Researcher: The target is a DUF1579 domain-containing protein from Rhodobacterales: MHRPLLTLLACLATGAALAQTPERPLPRDIFAHLAANTWAFPDVTGMHCDENPHSITFDTARKTSWFDWRGPMTNYLGEIDQQGVYDVLESDDGSITMFLHGEQRTTDAGEPVVWILRLIDGGEAYCWDRTDWSPPRCTHLHIRCHGPAPMS

The starting antibody Fv, with heavy (H:) and light (L:) chains each numbered sequentially: VH: QVQLVESGGGVVQPGRSLRLSCAASGFTSKGYADHWVRQAPGKGLEWVALINYKGDKKYYADSVKGRFTISRDNSKNTVYLQVNTLRAEDTALYYCARFGHLPPNPDGILETYWGQGTLVTVSS VL: QSVLTQPPSVSAAPGQMVTISCSGSSSNLGLDGISWYQHLPGTAPKLLIYDNFFRASGIPDRFSGSKSGTSVTLGITGLQTGDEADYYCGTYDASQRRLVFGGGTKLTVL

The predicted pose of the binder on its target:
């Protein structure tokens, strides 16, 4: 693993689950790990594991990803949806580089924004980084849900 | 032209009750969470209570737990704060705030809306 | 228990730059995103920055957020007299299901 550890400091500021151990090994297959779990973004709107967990799925070729949440949400364009769809551009053991379908935001250089999903704390959480950010960042921190909230 | 407007504040004696209201208008989206935040004279912002859009999840600051009740009536687009057993330290300007959804990925934007506040003064 | 610490005041001249720090216990700033609010006298609070880095809608790019370790910083460049306000950092403590605000920073534009 050759990733900046900005996300490690983010892990240390969270609740008890992320403070369990200083180091956890990454899962063997990031795609399988993401798909085997549900996830939540615990924000001020109350989007916790018991309210609106989301599922992450991939096609067989692992070139497209679907993020599905239980209830409709407002996206950055002000549109109501329940699904985000991404092209998978590349990956390594701890991250997946992804392009959001319909992305209209641009970098300072005028290029379309390209996102990086990054596992942290051995896959107990993930956050978002961007290919154009230097140093790397960890935003929109999501936690792995434990217990019964299966989504299809 | 979205708007939140608080009302129901006033001057009351200790031990009395008030009901604060937060009327929302111009909102077309659903799924907001609503908060009450107060500011005592010369002090910073203090979070008081939270209610989800459905109204079935409610959370309170320790300083008001057991005395204050947050509720909502979505048919009237209104959030309420019942403030019981008022104390001098409850004197504050009470804001309601509406926080929009932030989806579980980077395509979300945090939208927040605040009212101008309603003043509660607790004095003998 | 989450606690956010800010300096009580900062000052700078018009046209200059200022930064305002927000720090907390290590458990807060590791996962929970920091928002910044401007509270002008006589008005409602206004969201400036959310999730450490993102400007809220309509906020000019002279307002910026950054993070280094457990410290999150609001940066304001090209200071204007209208920027004189109280600034609060805030976060949502997901384990306690509550908002937490810092103590606030009074910005004086001299």
């Amino acid at each position: 693993m050759h990733r900046p550890l900005l996300t490690l400091l983010a892990c240390l500021a969270t609740g008890a689950a992320l403070a369990q151990t200083p180091e956890r090994p990454l899962p063997r297959d990031i795609f399988a790990h993401l798909a085997a779990n549900t996830w939540a973004f615990p924000d001020v709107t109350g989007m916790h594991c018991d309210e609106n967990p989301h599922s992450i799925t991939f096609d067989t070729a692992r070139k497209t990803s679907w993020f599905d949440w239980r209830g409709p949400m407002t996206n950055y364009l002000g549109e109501i949806d329940q699904q985000g769809v991404y092209d998978v551009l590349e990956s390594d053991d701890g991250s997946i580089t992804m392009f959001l379908h319909g992305e209209q935001r641009t970098t300072d250089a005028g290029e379309p924004v390209v996102w990086i999903l990054r596992l942290i704390d051995g896959g107990e959480a993930y956050c978002w980084d961007r290919t154009d950010w230097s140093p790397p960042r960890c935003t929109h921190l999501h936690i792995r849900c434990h217990g019964p909230a299966p989504m299809s | 032209q979205v708007q939140l407007v608080e009302s129901g504040g006033g001057v009351v004696q200790p031990g009395r009750s008030l009901r604060l209201s937060c009327a929302a208008s111009g909102f077309t989206s659903k799924g907001y969470a609503d908060h009450w935040v107060r500011q005592a004279p010369g002090k910073g912002l203090e979070w008081v209570a939270l209610i989800n859009y459905k109204g079935d999840k409610k959370y309170y600051a320790d300083s008001v737990k057991g005395r204050f009740t947050i509720s909502r009536d979505n048919s009237k687009n209104t959030v309420y704060l019942q403030v019981n057993t008022l104390r001098a330290e409850d004197t504050a300007l009470y804001y309601c705030a509406r926080f929009g959804h932030l989806p579980p990925n980077p395509d979300g934007i945090l939208e927040t809306y605040w009212g101008q506040g309603t003043l509660v003064t607790v004095s003998s | 228990q989450s606690v956010l610490t800010q300096p009580p005041s900062v000052s700078a001249a018009p046209g200059q730059m200022v930064t305002i720090s927000c720090s907390g216990s290590s458990s807060n700033l590791g996962l929970d995103g920091i928002s910044w609010y401007q509270h002008l006298p006589g008005t409602a609070p206004k969201l400036l920055i959310y999730d450490n880095f993102f400007r809220a809608s309509g906020i000019p790019d002279r307002f910026s957020g950054s993070k280094s370790g457990t410290s999150v910083t609001l940066g304001i460049t090209g200071l204007q007299t209208g920027d004189e306000a109280d600034y609060y950092c805030g976060t949502y403590d997901a384990s306690q299901r509550r908002l937490v605000f810092g103590g606030g920073t009074k910005l004086t534009v001299l």

Modeller: All structures and binding effects here are computed and would need experimental confirmation.

Researcher: Is H:Ala33Leu with H:Pro106Lys beneficial, detrimental or neutral?

Modeller: Strongly detrimental, by prediction. Originally, H:Ala33 in CDR-H1 rests against target Thr45, and H:Pro106 in CDR-H3 against target Trp115 and Trp128. The mutant cannot be placed reliably, so its contacts explain nothing. The starting design remains the reference.

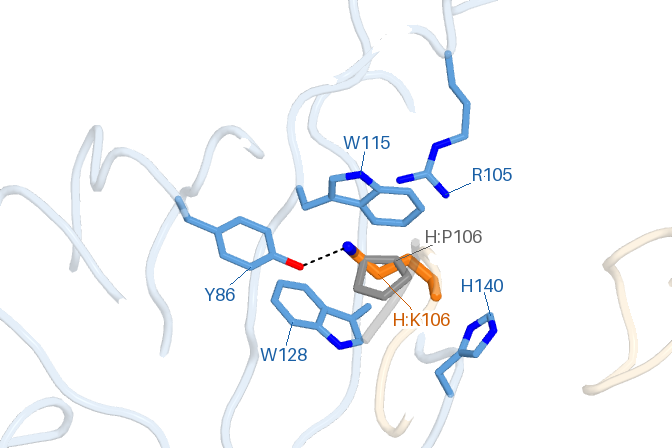
H:Pro106Lys beside target Trp115 and Trp128, with the old side chain gray, the new one orange and target residues blue. Here and below, any dashes link polar atoms that lie close in one sampled model; a bond that most other predictions lack is treated as absent in the text.

Researcher: Up, down or flat: binding after H:Lys57Arg?

Modeller: Predicted flat. Both residues form a salt bridge from CDR-H2 to target Asp50, so either positive group seems adequate. Arginine's added packing there brings no clear gain, and lysine stays.

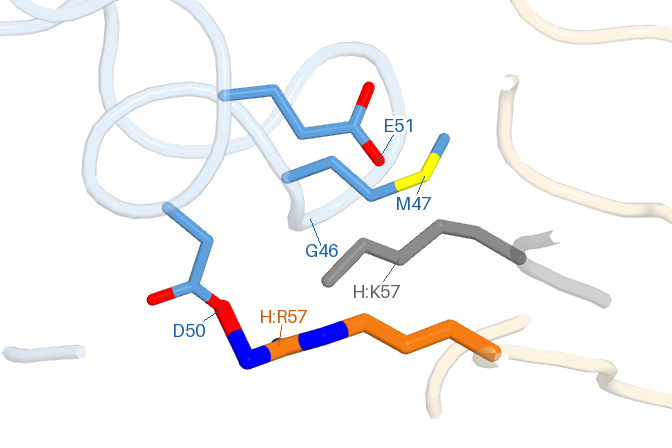
H:Lys57Arg near target Asp50 and Glu51.

Researcher: Do L:Gly33Gln and L:Ala94Phe together make the binder less effective?

Modeller: No, more effective in the model. In CDR-L3, phenylalanine keeps alanine's contact with target Pro42 and reaches Ile143, plausibly covering more hydrophobic surface. In CDR-L1, glutamine grazes the target where glycine had no steady contact. The pose also shifts, so credit is unclear. Both enter the reference.

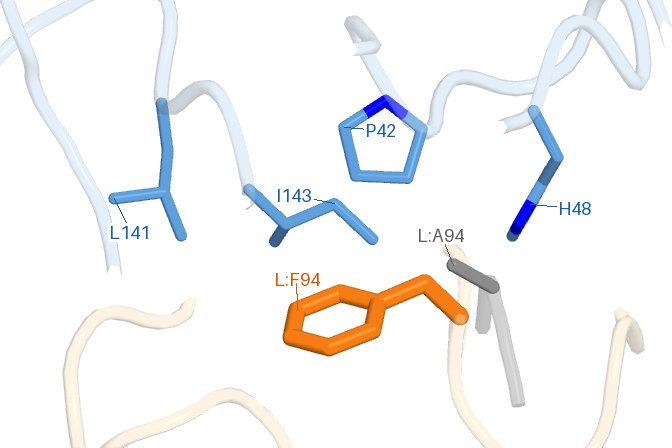
L:Ala94Phe with target Pro42 and Ile143.

Researcher: Would I regret ordering H:Lys30Ser with L:Phe53Tyr?

Modeller: No, predicted binding improves, and both carry forward. Neither residue at H:30 in CDR-H1 touches the target steadily, and either ring at L:53 in CDR-L2 lies against target Arg137 and Thr139. Elsewhere contacts come and go, leaving the gain unexplained.

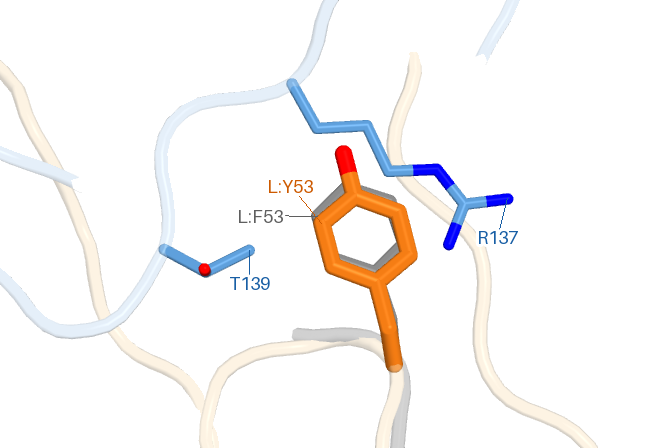
L:Phe53Tyr beside target Arg137 and Thr139.

Researcher: Which way does binding move with H:Gly100Ala, H:Leu102Phe and L:Phe54Leu?

Modeller: Upward, by prediction. In CDR-H3, H:102 trades target Phe41 for Met73 and Thr74, while H:His101 and H:Pro104 take over Phe41; H:100 still only brushes Thr45. In CDR-L2, leucine retains target Trp133 and Thr139 but loses His140. Better loop packing may explain it, though no change is isolated. This becomes the reference.

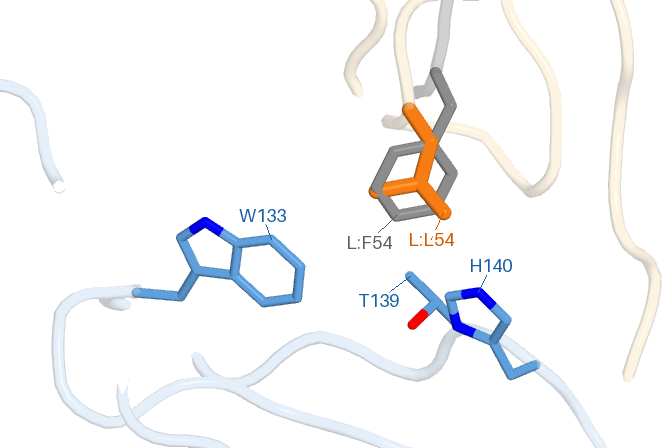
L:Phe54Leu near target Trp133, Thr139 and His140.

Researcher: Would you keep or drop L:Tyr92Thr with L:Phe94Tyr?

Modeller: Drop it; modelled binding suffers badly. L:Tyr92 in CDR-L3 covers target Pro42, Asp43, Val44 and His48, hydrogen-bonding to the last. Threonine retains only Val44. L:Tyr94 exchanges target Ile143 for Leu141, and the pose moves. Losing the broad ring at L:92 is a plausible cause.

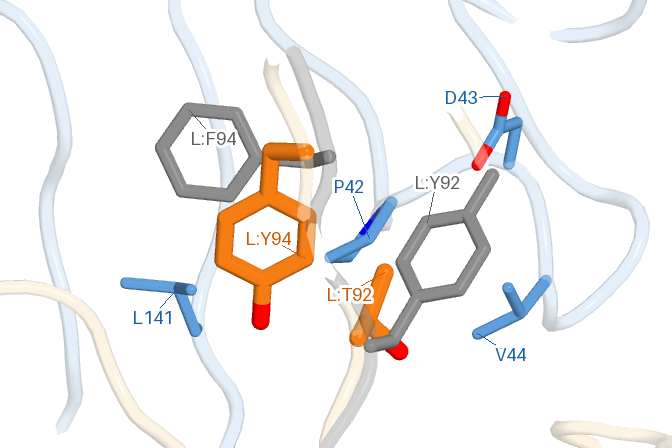
L:Tyr92Thr and L:Phe94Tyr near target Pro42, Val44 and Leu141, with the old binder overlaid on the new pose.

Researcher: How would you label H:Leu110Asp, L:Asp51Glu and L:Leu54Phe together?

Modeller: Detrimental, as computed, so the reference stands. Aspartate loses leucine's light touch from CDR-H3 on target Val44 and Thr45. In CDR-L2, glutamate keeps the hydrogen bond to target His140's backbone but loses Thr139, while phenylalanine regains His140. A charge near hydrophobic Val44 may be costly, but that isn't tested alone.

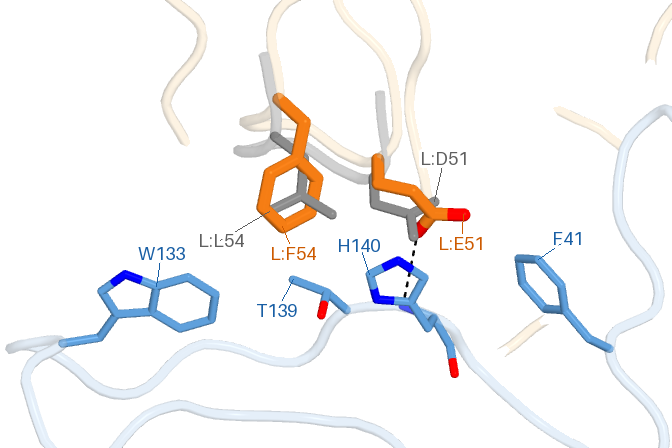
L:Leu54Phe and L:Asp51Glu with target Trp133, Thr139 and His140.

Researcher: Up, down or flat after H:Ser30Ile, H:Glu111Gln and L:Tyr92Leu?

Modeller: Sharply down in the prediction, so none is kept. H:30 loses a faint contact with target Met73, and H:111 in CDR-H3 has no steady contact either way. L:Leu92, like threonine, holds only target Val44, and the pose shifts. Hydrophobicity alone seems unable to replace the ring.

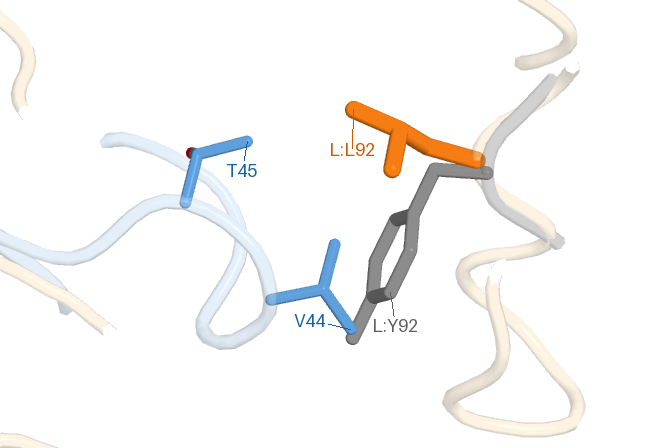
L:Tyr92Leu near target Val44 and Thr45, with the old binder overlaid on the new pose.

Researcher: Does L:Tyr92Phe make the binder less effective?

Modeller: No, about equally effective by prediction. Phenylalanine still covers target Pro42, Asp43 and Val44. It loses His48, which instead hydrogen-bonds to the backbone of L:Phe94. That suggests the ring matters more than the hydroxyl. The reference keeps tyrosine.

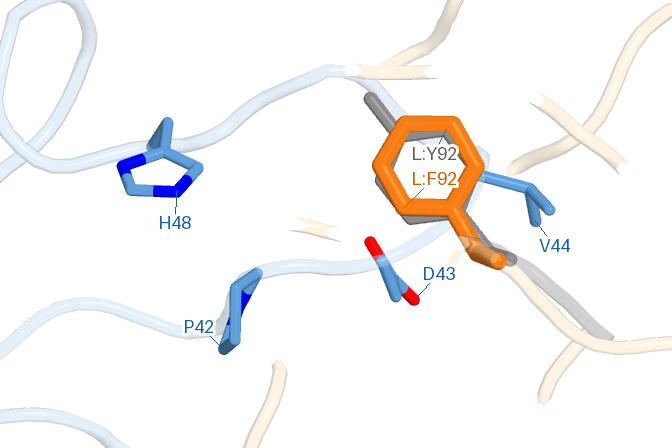
L:Tyr92Phe with target Pro42, Asp43, Val44 and His48.

Researcher: Would I regret ordering H:Tyr53Ser, H:Tyr59Pro and H:Phe102Trp together?

Modeller: Probably; expected binding gets worse, so they are discarded. Tryptophan keeps target Thr74 but loses Met73. In CDR-H2, serine gives up a marginal contact with target Glu51. H:59 makes no steady contact before or after, though proline could distort its backbone. Any of these might contribute.

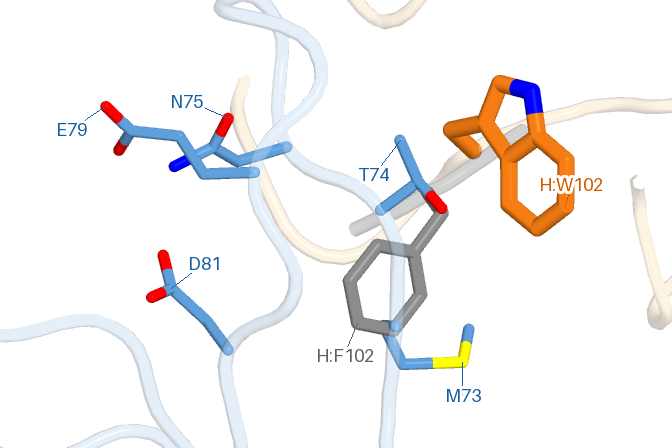
H:Phe102Trp near target Met73 and Thr74.

Researcher: Which direction for H:Leu50Tyr, H:Pro103Arg and H:Asp107Phe?

Modeller: Downward in the model, leaving the reference unchanged. In CDR-H2, H:50 goes from brushing target Val44 to contacting Gly46 and hydrogen-bonding to Glu51. In CDR-H3, arginine leaves target Trp69 for Met73 and backbone bonds along Thr74 to Tyr76; phenylalanine leaves Leu100 for Arg105, Trp115 and His140. The pose shifts and H:Pro104 loses target Phe41 and Trp69, perhaps outweighing the new contacts.

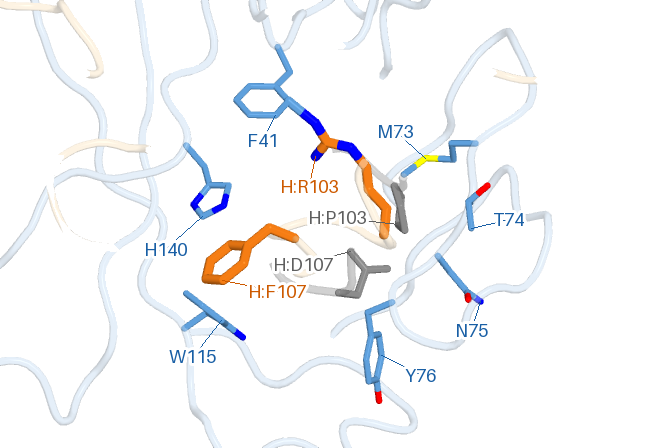
H:Pro103Arg and H:Asp107Phe near target Met73, Asn75, Trp115 and His140.

Researcher: Keep or drop L:Tyr92Lys?

Modeller: Drop it; predicted binding suffers. Lysine reaches target Asp43 and Val44 and hydrogen-bonds to Pro42's backbone, but loses His48. The binder shifts, breaking H:His35's hydrogen bond to target Val44 and H:Ala33's contact with Thr45. A flexible, charged chain apparently anchors this loop less well than a ring.

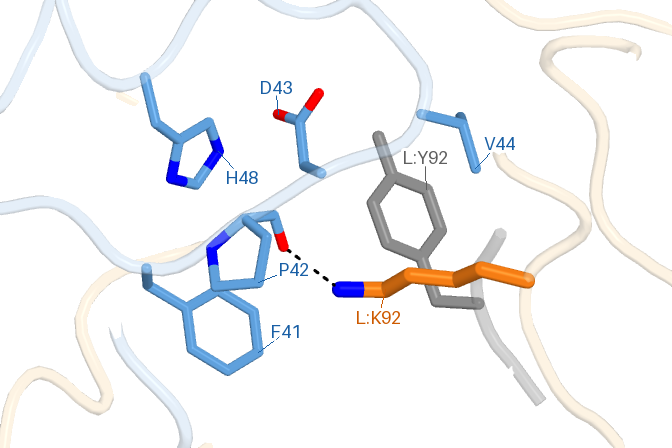
L:Tyr92Lys with target Pro42, Asp43, Val44 and His48.

Researcher: Beneficial, detrimental or neutral: H:Phe99Tyr, H:Phe102His and L:Tyr92Gly?

Modeller: Very detrimental, by prediction, and none carries forward. H:99 in CDR-H3 loses target Val44, and L:Gly92 scarcely reaches it. H:His102 only skims target Phe41 and Met73, where phenylalanine sat against Met73 and Thr74. Uncovering Val44 from both chains may be especially costly.

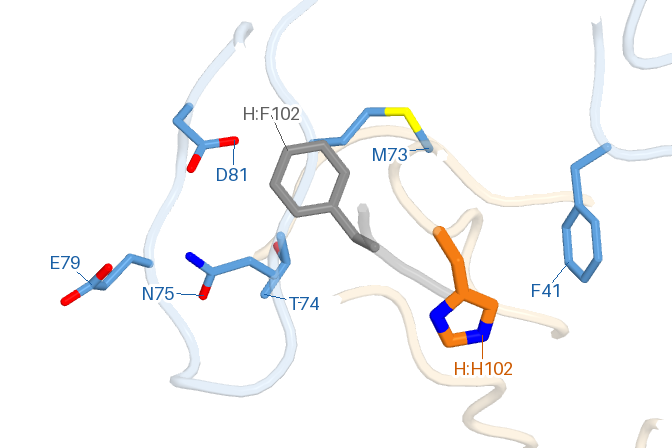
H:Phe102His near target Phe41, Met73 and Thr74.

Researcher: Up, down or flat after H:Pro106Val?

Modeller: Up, as modelled, making this the reference. Valine preserves proline's packing against target Trp115, Trp128 and His140 and its backbone hydrogen bond to Arg105, while adding Tyr86. H:Phe102 also gains target Trp69. A compact, branched hydrophobic group seems to fill this aromatic site better.

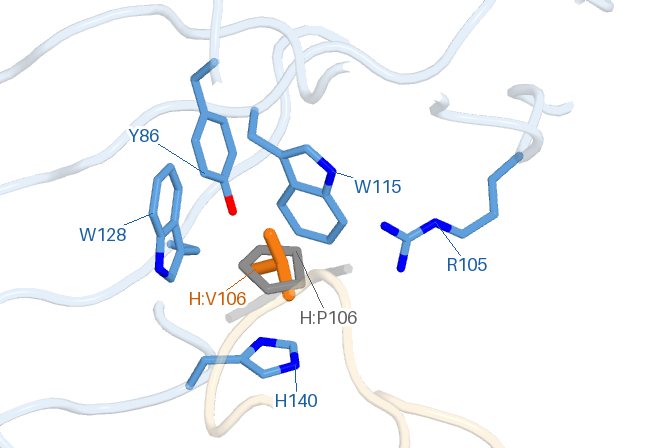
H:Pro106Val among target Tyr86, Trp115, Trp128 and His140.

Researcher: Which design is best overall?

Modeller: That mutant, predicted to bind far better than the start, with a confidently modelled interface: VH: QVQLVESGGGVVQPGRSLRLSCAASGFTSSGYADHWVRQAPGKGLEWVALINYKGDKKYYADSVKGRFTISRDNSKNTVYLQVNTLRAEDTALYYCARFAHFPPNVDGILETYWGQGTLVTVSS VL: QSVLTQPPSVSAAPGQMVTISCSGSSSNLGLDQISWYQHLPGTAPKLLIYDNYLRASGIPDRFSGSKSGTSVTLGITGLQTGDEADYYCGTYDFSQRRLVFGGGTKLTVL

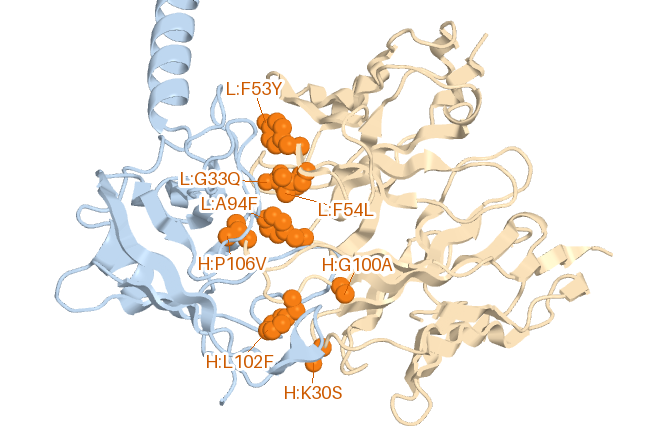
The final complex, with the target pale blue, the binder pale orange and side chains differing from the start as orange spheres.

Researcher: What does this target want from a binder?

Modeller: The predictions favor tyrosine or phenylalanine at L:92 over target Pro42 to Val44, and valine at H:106 against the target's Tyr86, Trp115 and Trp128. Lysine and arginine serve equally at H:57, near target Asp50.

Less certainly, since they were never changed alone, they favor phenylalanine at H:99 on target Val44, at H:102 on Met73 and at L:94 on Pro42 and Ile143, with H:Pro103 kept against target Trp69. They argue against non-aromatic residues at L:92, and against trading established hydrophobic packing for new contacts that displace the pose.